Mutating a minibinder against Bacillus subtilis YqbJ

The target is the uncharacterized protein YqbJ from Bacillus subtilis.

Target sequence: MNQEVGSIMGYLYKLYPVQVYEEEIPQDFAVPSLYFPPASTVDGVDTVSTFQKAYVLNVKLFHENVQKAHNEAERIADTLRSRRGIIPLIQESGEDTGDFIRLSRIETRVSDDYATIVLNWTSRYWYEREDQRSIDGFKFKSGVK

Starting binder, the first reference: SIREEMVKILRAQLEGVWEGMKEVNKLAYENDMGKEDWDAFDRAYSALEDAEDELLSQLEELE

Predicted starting complex, target first:
Amino acid sequence: MNQEVGSIMGYLYKLYPVQVYEEEIPQDFAVPSLYFPPASTVDGVDTVSTFQKAYVLNVKLFHENVQKAHNEAERIADTLRSRRGIIPLIQESGEDTGDFIRLSRIETRVSDDYATIVLNWTSRYWYEREDQRSIDGFKFKSGVK
Amino acid sequence: SIREEMVKILRAQLEGVWEGMKEVNKLAYENDMGKEDWDAFDRAYSALEDAEDELLSQLEELE
């Protein structure tokens, strides 16, 4: 799992501590619950020496009915917006890195059976540095001076 | 080459912008933010985004 997705998941769990699913949703899934699929790339400014990736994460919220799912999704989105979408980047252990994700887009959508919280952000890195951590969950330690 | 030296300068400036974004986010996250504080954050972050966009554009022209 991408470190940034893990950080977003941890933050959303603090806001809405329900059952979380990641890879697959079982047939007898709990409600209320959140599903965190893999993030997708949208568009990025890519150069030979500079790497910037735009991501979208479509978090699904399940509840007893779609109206309750949408209401909770809106409450979560409003909370994120009130703090300008600033989410601390954490390690797998749950410890702060001192760095942050800034969500550039926070939207909610309603489907037939669930709500979606649409989250966009941009990962910034130089591939000669630890900023490579933003691409695939692995980090390179660069020389620090 | 002159081109390579200009790329190095622009990359250093972009890193400075990214460090600025990190610091602004940290200040907003760690503090109680009133309306005026959020207005200042919004202006500061927008200015950093504008600088980032310009630097990336210039790097694309050179790289």

All structures and binding effects described here are computed predictions, and none has been measured.

The first design is A28->Y, in the binder's first helix, and its predicted effect on affinity is strongly detrimental. A28 hydrogen bonds to target R83 through the backbone, whereas the tyrosine variant cannot be placed reliably on the target. A backbone contact implies a close approach, so there may be no room for a large ring. The starting binder remains the reference.

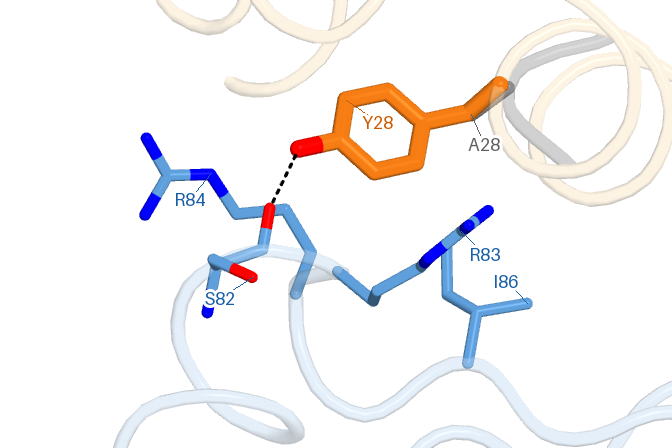
A28->Y beside target R83, R84 and I86, with the old side chain in gray, the new one in orange and target residues in blue. Throughout, dashed lines are the polar contacts of just the one model drawn; a bond that most other predictions lack is treated as absent in the text.

After K26->W + L56->D, the modelled interface is much less stable. In the reference, K26 in the first helix rests against target F100, and L56 in the second grazes target T50 and Q52. The variant has no dependable binding arrangement. Either the bulky indole or a charge in place of leucine could be responsible, and both mutations are dropped.

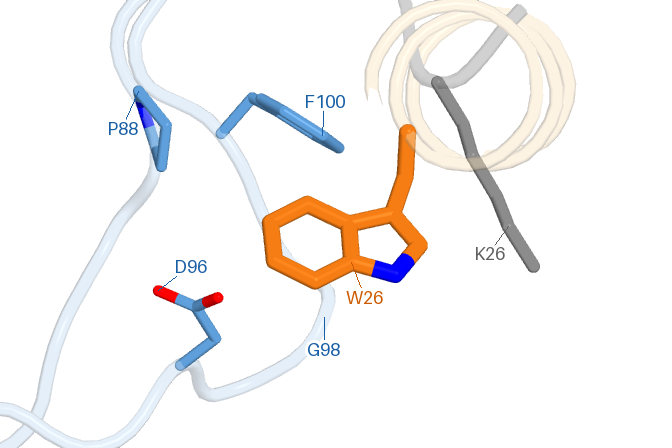
K26->W with target P88, G98 and F100.

Following R11->E, in the first helix, the target is predicted to be bound slightly worse than by the reference. R11 lies against target W126. Glutamate keeps that contact and adds a hydrogen bond to target S49 and a salt bridge to target R129. However, the binder shifts, separating its E15 from target W126 and its W18 from target Y125. Those losses may outweigh the local gains, and R11 stays.

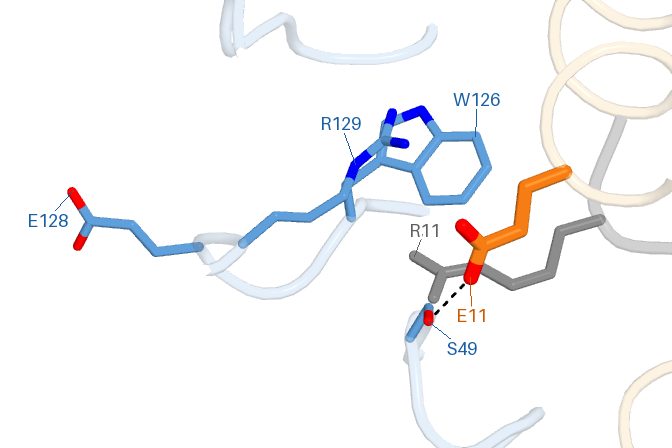
R11->E with target S49, W126 and R129.

For M21->W, also in the first helix, the expected effect on affinity is severely detrimental. Methionine leans on target R124, while tryptophan contacts target K145 instead. Binder E52 also loses its hydrogen bond to target Q52, and binder W18 leaves target Y125. A rigid ring probably cannot fit where the flexible methionine does, so M21 is kept.

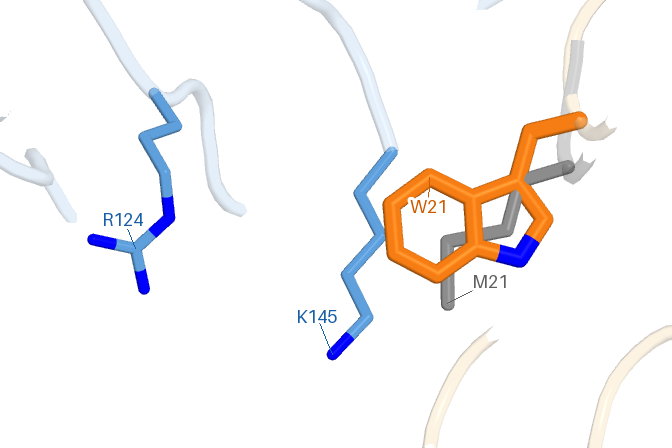
M21->W with target R124 and K145.

The interface after R11->E + E15->R is predicted to be less stable. E11 again reaches target S49, W126 and R129. One turn along the helix, E15 had a hydrogen bond to target W126 and a salt bridge to target R129; R15 still touches the tryptophan but puts a positive charge near R129. Binder M21 also loses target R124, and binder Y29 loses target I86. This design alone cannot divide the blame, and the reference is unchanged.

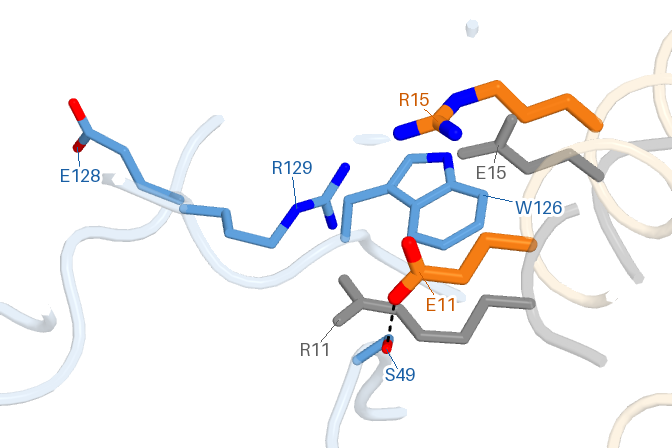
R11->E + E15->R with target S49, W126 and R129.

Following E63->Q, at the binder's C-terminus, the target is expected to be bound about as well as by the reference. The glutamate's hydrogen bond to target S49 gives way to a faint contact with target F51, while binder E49 picks up target K145. The terminal hydrogen bond seems dispensable or easily compensated. With no gain, E63 stays.

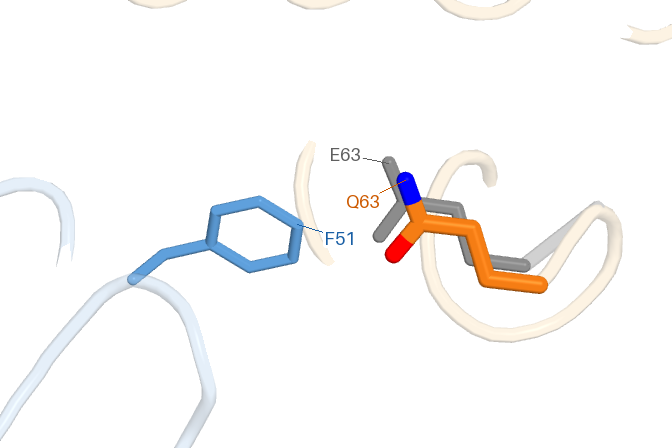
E63->Q near target F51, with the old binder laid onto the new pose.

The computed effect of E15->D + A28->V on affinity is strongly detrimental. No trustworthy complex emerges to compare with the contacts of E15 to target W126 and R129, or of A28 to target R83. Aspartate shortens the reach at position 15, valine adds branched bulk at a close approach, and both are poorer helix formers than the residues they replace. Any of these could matter, and neither mutation is kept.

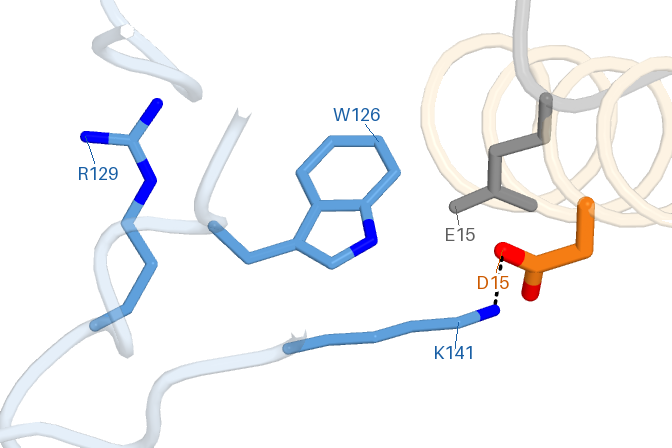
E15->D with target W126, R129 and K141.

With E15->R alone, the modelled interface is more stable. Arginine stays against target W126 but gives up the glutamate's hydrogen bond and salt bridge, and it sits near the like charge of target K141, so its own contacts do not explain the result. The benefit may be indirect, since binder R11 gains a hydrogen bond to target S49 and binder W18 reaches target G143 and V144. This design becomes the reference.

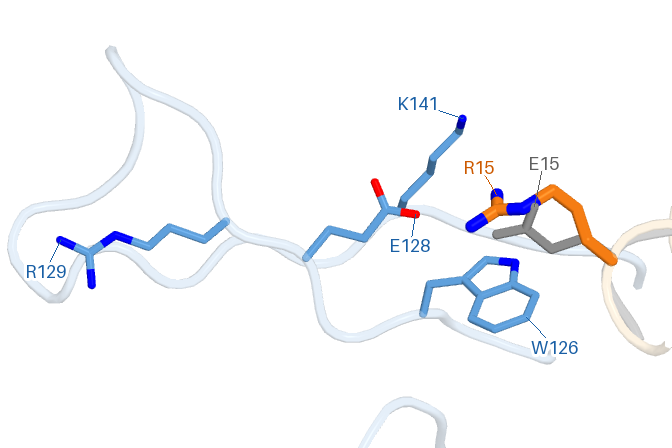
E15->R with target W126, R129 and K141.

Following M33->Q + W38->F, predicted binding is about equal to that of the reference. Position 33, in the loop between the helices, only brushes target R83 with either side chain. W38, in the second helix, covers target R83, R84 and I86, while the smaller phenylalanine just reaches R84. Full coverage of this patch appears not to be essential, though the return of binder M21 to target R124 may compensate. The pair is not carried forward.

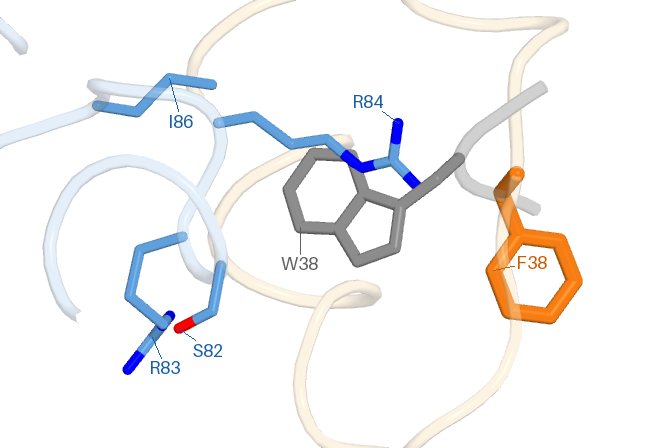
W38->F with target R83, R84 and I86.

For R11->E + L59->I, the predicted effect on affinity is slightly beneficial. E11 preserves the hydrogen bond to target S49 and adds contact with target W126. Near the end of the second helix, I59 settles against target T47, which leucine only skimmed, and binder E63 joins it there. This design differs from the unfavorable R11->E + E15->R design only by I59, which points to the isoleucine as the useful change, perhaps because its branched shape fits the threonine better. Both mutations enter the reference.

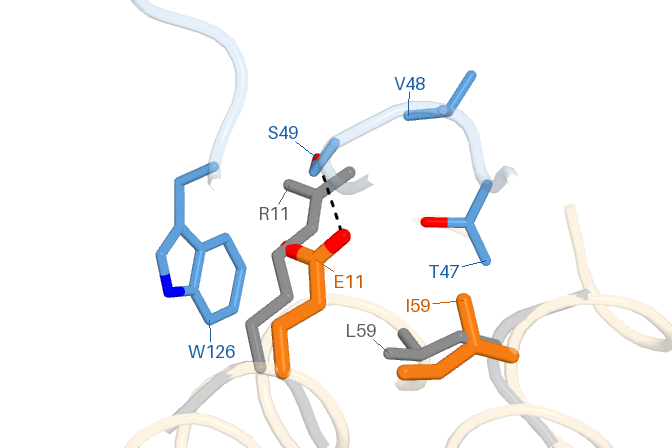
R11->E + L59->I with target T47, S49 and W126.

After E52->Q, in the second helix, the interface is expected to be less stable. Binder E52 forms a salt bridge with target R124 and a hydrogen bond with the target's own Q52. The neutral amide still touches R124 and finds a hydrogen bond to target K145, but makes neither original polar interaction. Since the size hardly changes, the lost charge is the likely cause, and E52 stays.

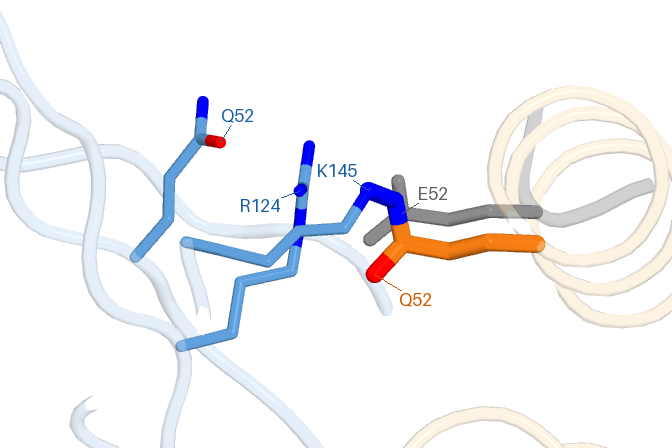
Binder E52->Q with target Q52, R124 and K145.

Following E52->T, the target is predicted to be bound worse than by the reference. Threonine is short and uncharged, and it makes only marginal contact with target Q52 and R124. As with glutamine, binder L56 also loses target V45. Together the two replacements suggest that this site needs a carboxylate with enough reach to meet the arginine, so E52 is retained.

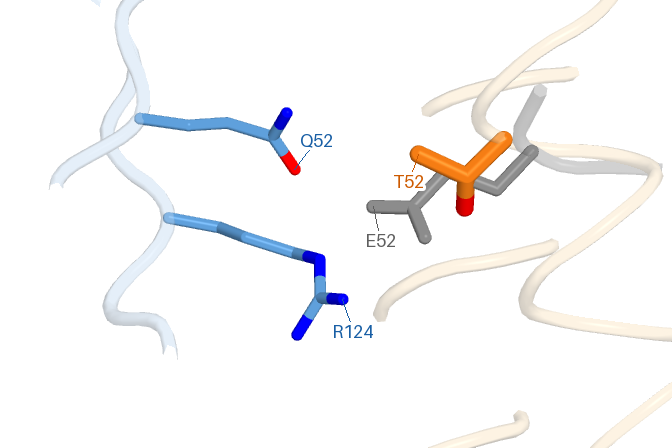
Binder E52->T with target Q52 and R124.

Essentially no effect on affinity is expected from W38->Y. Tyrosine gives up the tryptophan's contacts with target R83 and I86, but stays against target R84 and hydrogen bonds to its backbone. Nearby, binder N25 gains a hydrogen bond to target R102 as binder A28 loses its own to target R83. Taken with the phenylalanine design, this suggests that several aromatics can serve here. The reference keeps W38.

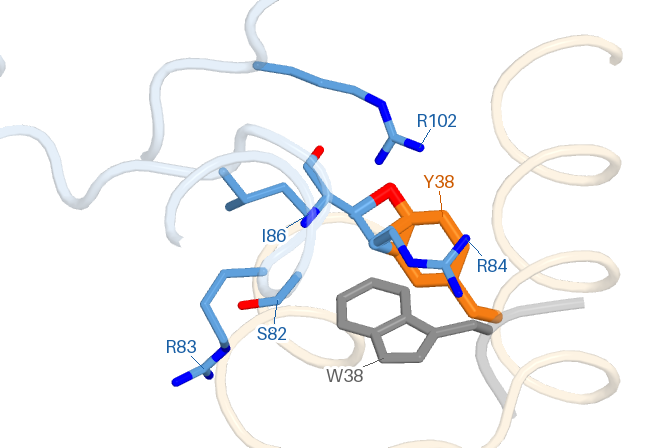
W38->Y with target R83, R84, I86 and R102.

The computed interface after K8->R + E60->R is more stable. Position 8, in the first helix, has no lasting target contact with either side chain. At the far end of the second helix, E60 only skirts target V45, D46 and T47, whereas R60 lies against T47. That contact, and the removal of a negative charge near target D46, offer a plausible explanation, although neither mutation is tested alone. Both pass into the reference.

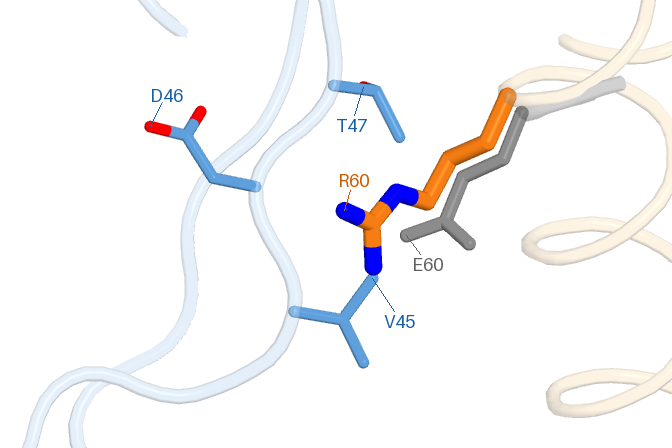
E60->R with target V45, D46 and T47.

Following R15->E + K22->R, both in the first helix, modelled binding is weaker than with the reference. E15 regains its salt bridge to target R129, and R22 forms one with target D99, which K22 touched only lightly. Elsewhere, binder E52 loses its hydrogen bond to target Q52, and binder W18 and L56 lose target V144 and V45, respectively. The new ion pairs apparently do not pay for the altered fit, and the reference stands.

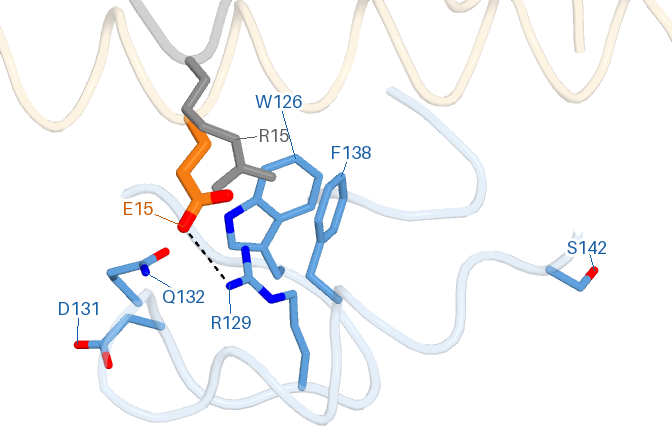
R15->E with target W126, R129 and their neighbors.

For F41->Y, in the second helix, the predicted effect on affinity is mildly beneficial. Phenylalanine sits against target R84, I86 and R102. Tyrosine keeps the ring on R84 and I86 and hydrogen bonds to R102, while binder N25 regains target I86 and binder K22 engages target D99. A hydroxyl probably suits this site because the hydrophobic isoleucine is bordered by arginines. Y41 joins the reference.

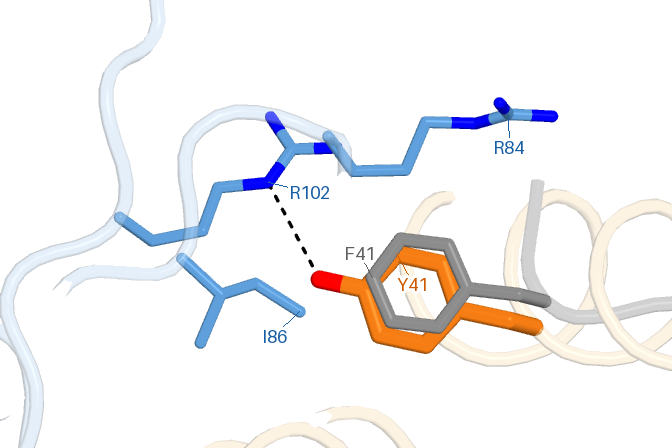
F41->Y with target R84, I86 and R102.

After N25->Q, in the first helix, the interface is predicted to be less stable. Asparagine contacts both target I86 and F100, but glutamine keeps only F100, and binder M21 moves from target R124 to V144. The amide chemistry is the same, so the extra methylene probably spoils a close fit. N25 stays.

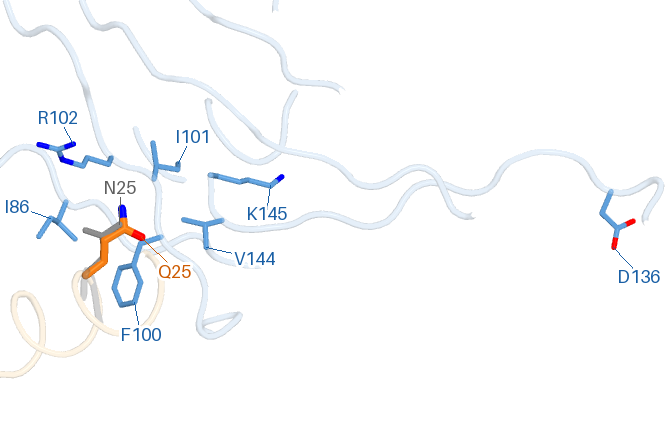
N25->Q with target I86, F100, R102 and V144.

The best design overall is the starting binder with K8->R + R11->E + E15->R + F41->Y + L59->I + E60->R. It is predicted to bind far better than the start, and its interface is modelled with confidence.

Final sequence: SIREEMVRILEAQLRGVWEGMKEVNKLAYENDMGKEDWDAYDRAYSALEDAEDELLSQIRELE

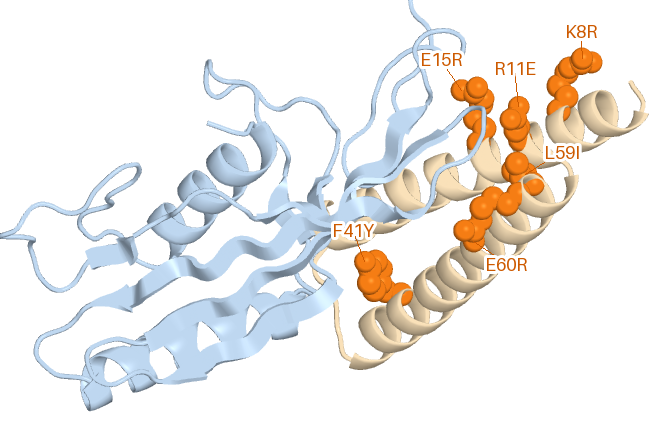
The whole final complex, with the target in pale blue, the binder in pale orange and the side chains that differ from the start as orange spheres.

On the first helix, the predictions favor surrounding target W126 with binder residues 11, 14, 15 and 18, with W18 also reaching target T50 and R124. Arginine does better than glutamate at 15, while glutamate at 11 shows no benefit of its own. Further along, the preferred residues are a flexible methionine at 21 against target R124, a compact asparagine at 25 and a small alanine at 28. Binder N25, K26 and Y29 together cover the hydrophobic patch of target I86, P88 and F100.

On the second helix, they favor an aromatic at 38 and a tyrosine at 41 over target R84 and I86, with the hydroxyl of Y41 reaching target R102. Binder D42 pairs with target R84 and binder Y45 rests on target R102, though neither is varied. Glutamate is preferred at 52 to engage target R124 and Q52. Near the C-terminus, L56, I59 and R60 supply aliphatic surface against target V45 and T47, with R60 tested only alongside R8.

The predictions argue against large rings at binder positions 21 and 28, a longer amide at 25 and a neutral residue at 52, as well as the combinations K26->W + L56->D and E15->D + A28->V. They also caution against judging a mutation by a new salt bridge alone, since several designs gain one, lose contacts elsewhere and are predicted to bind less well.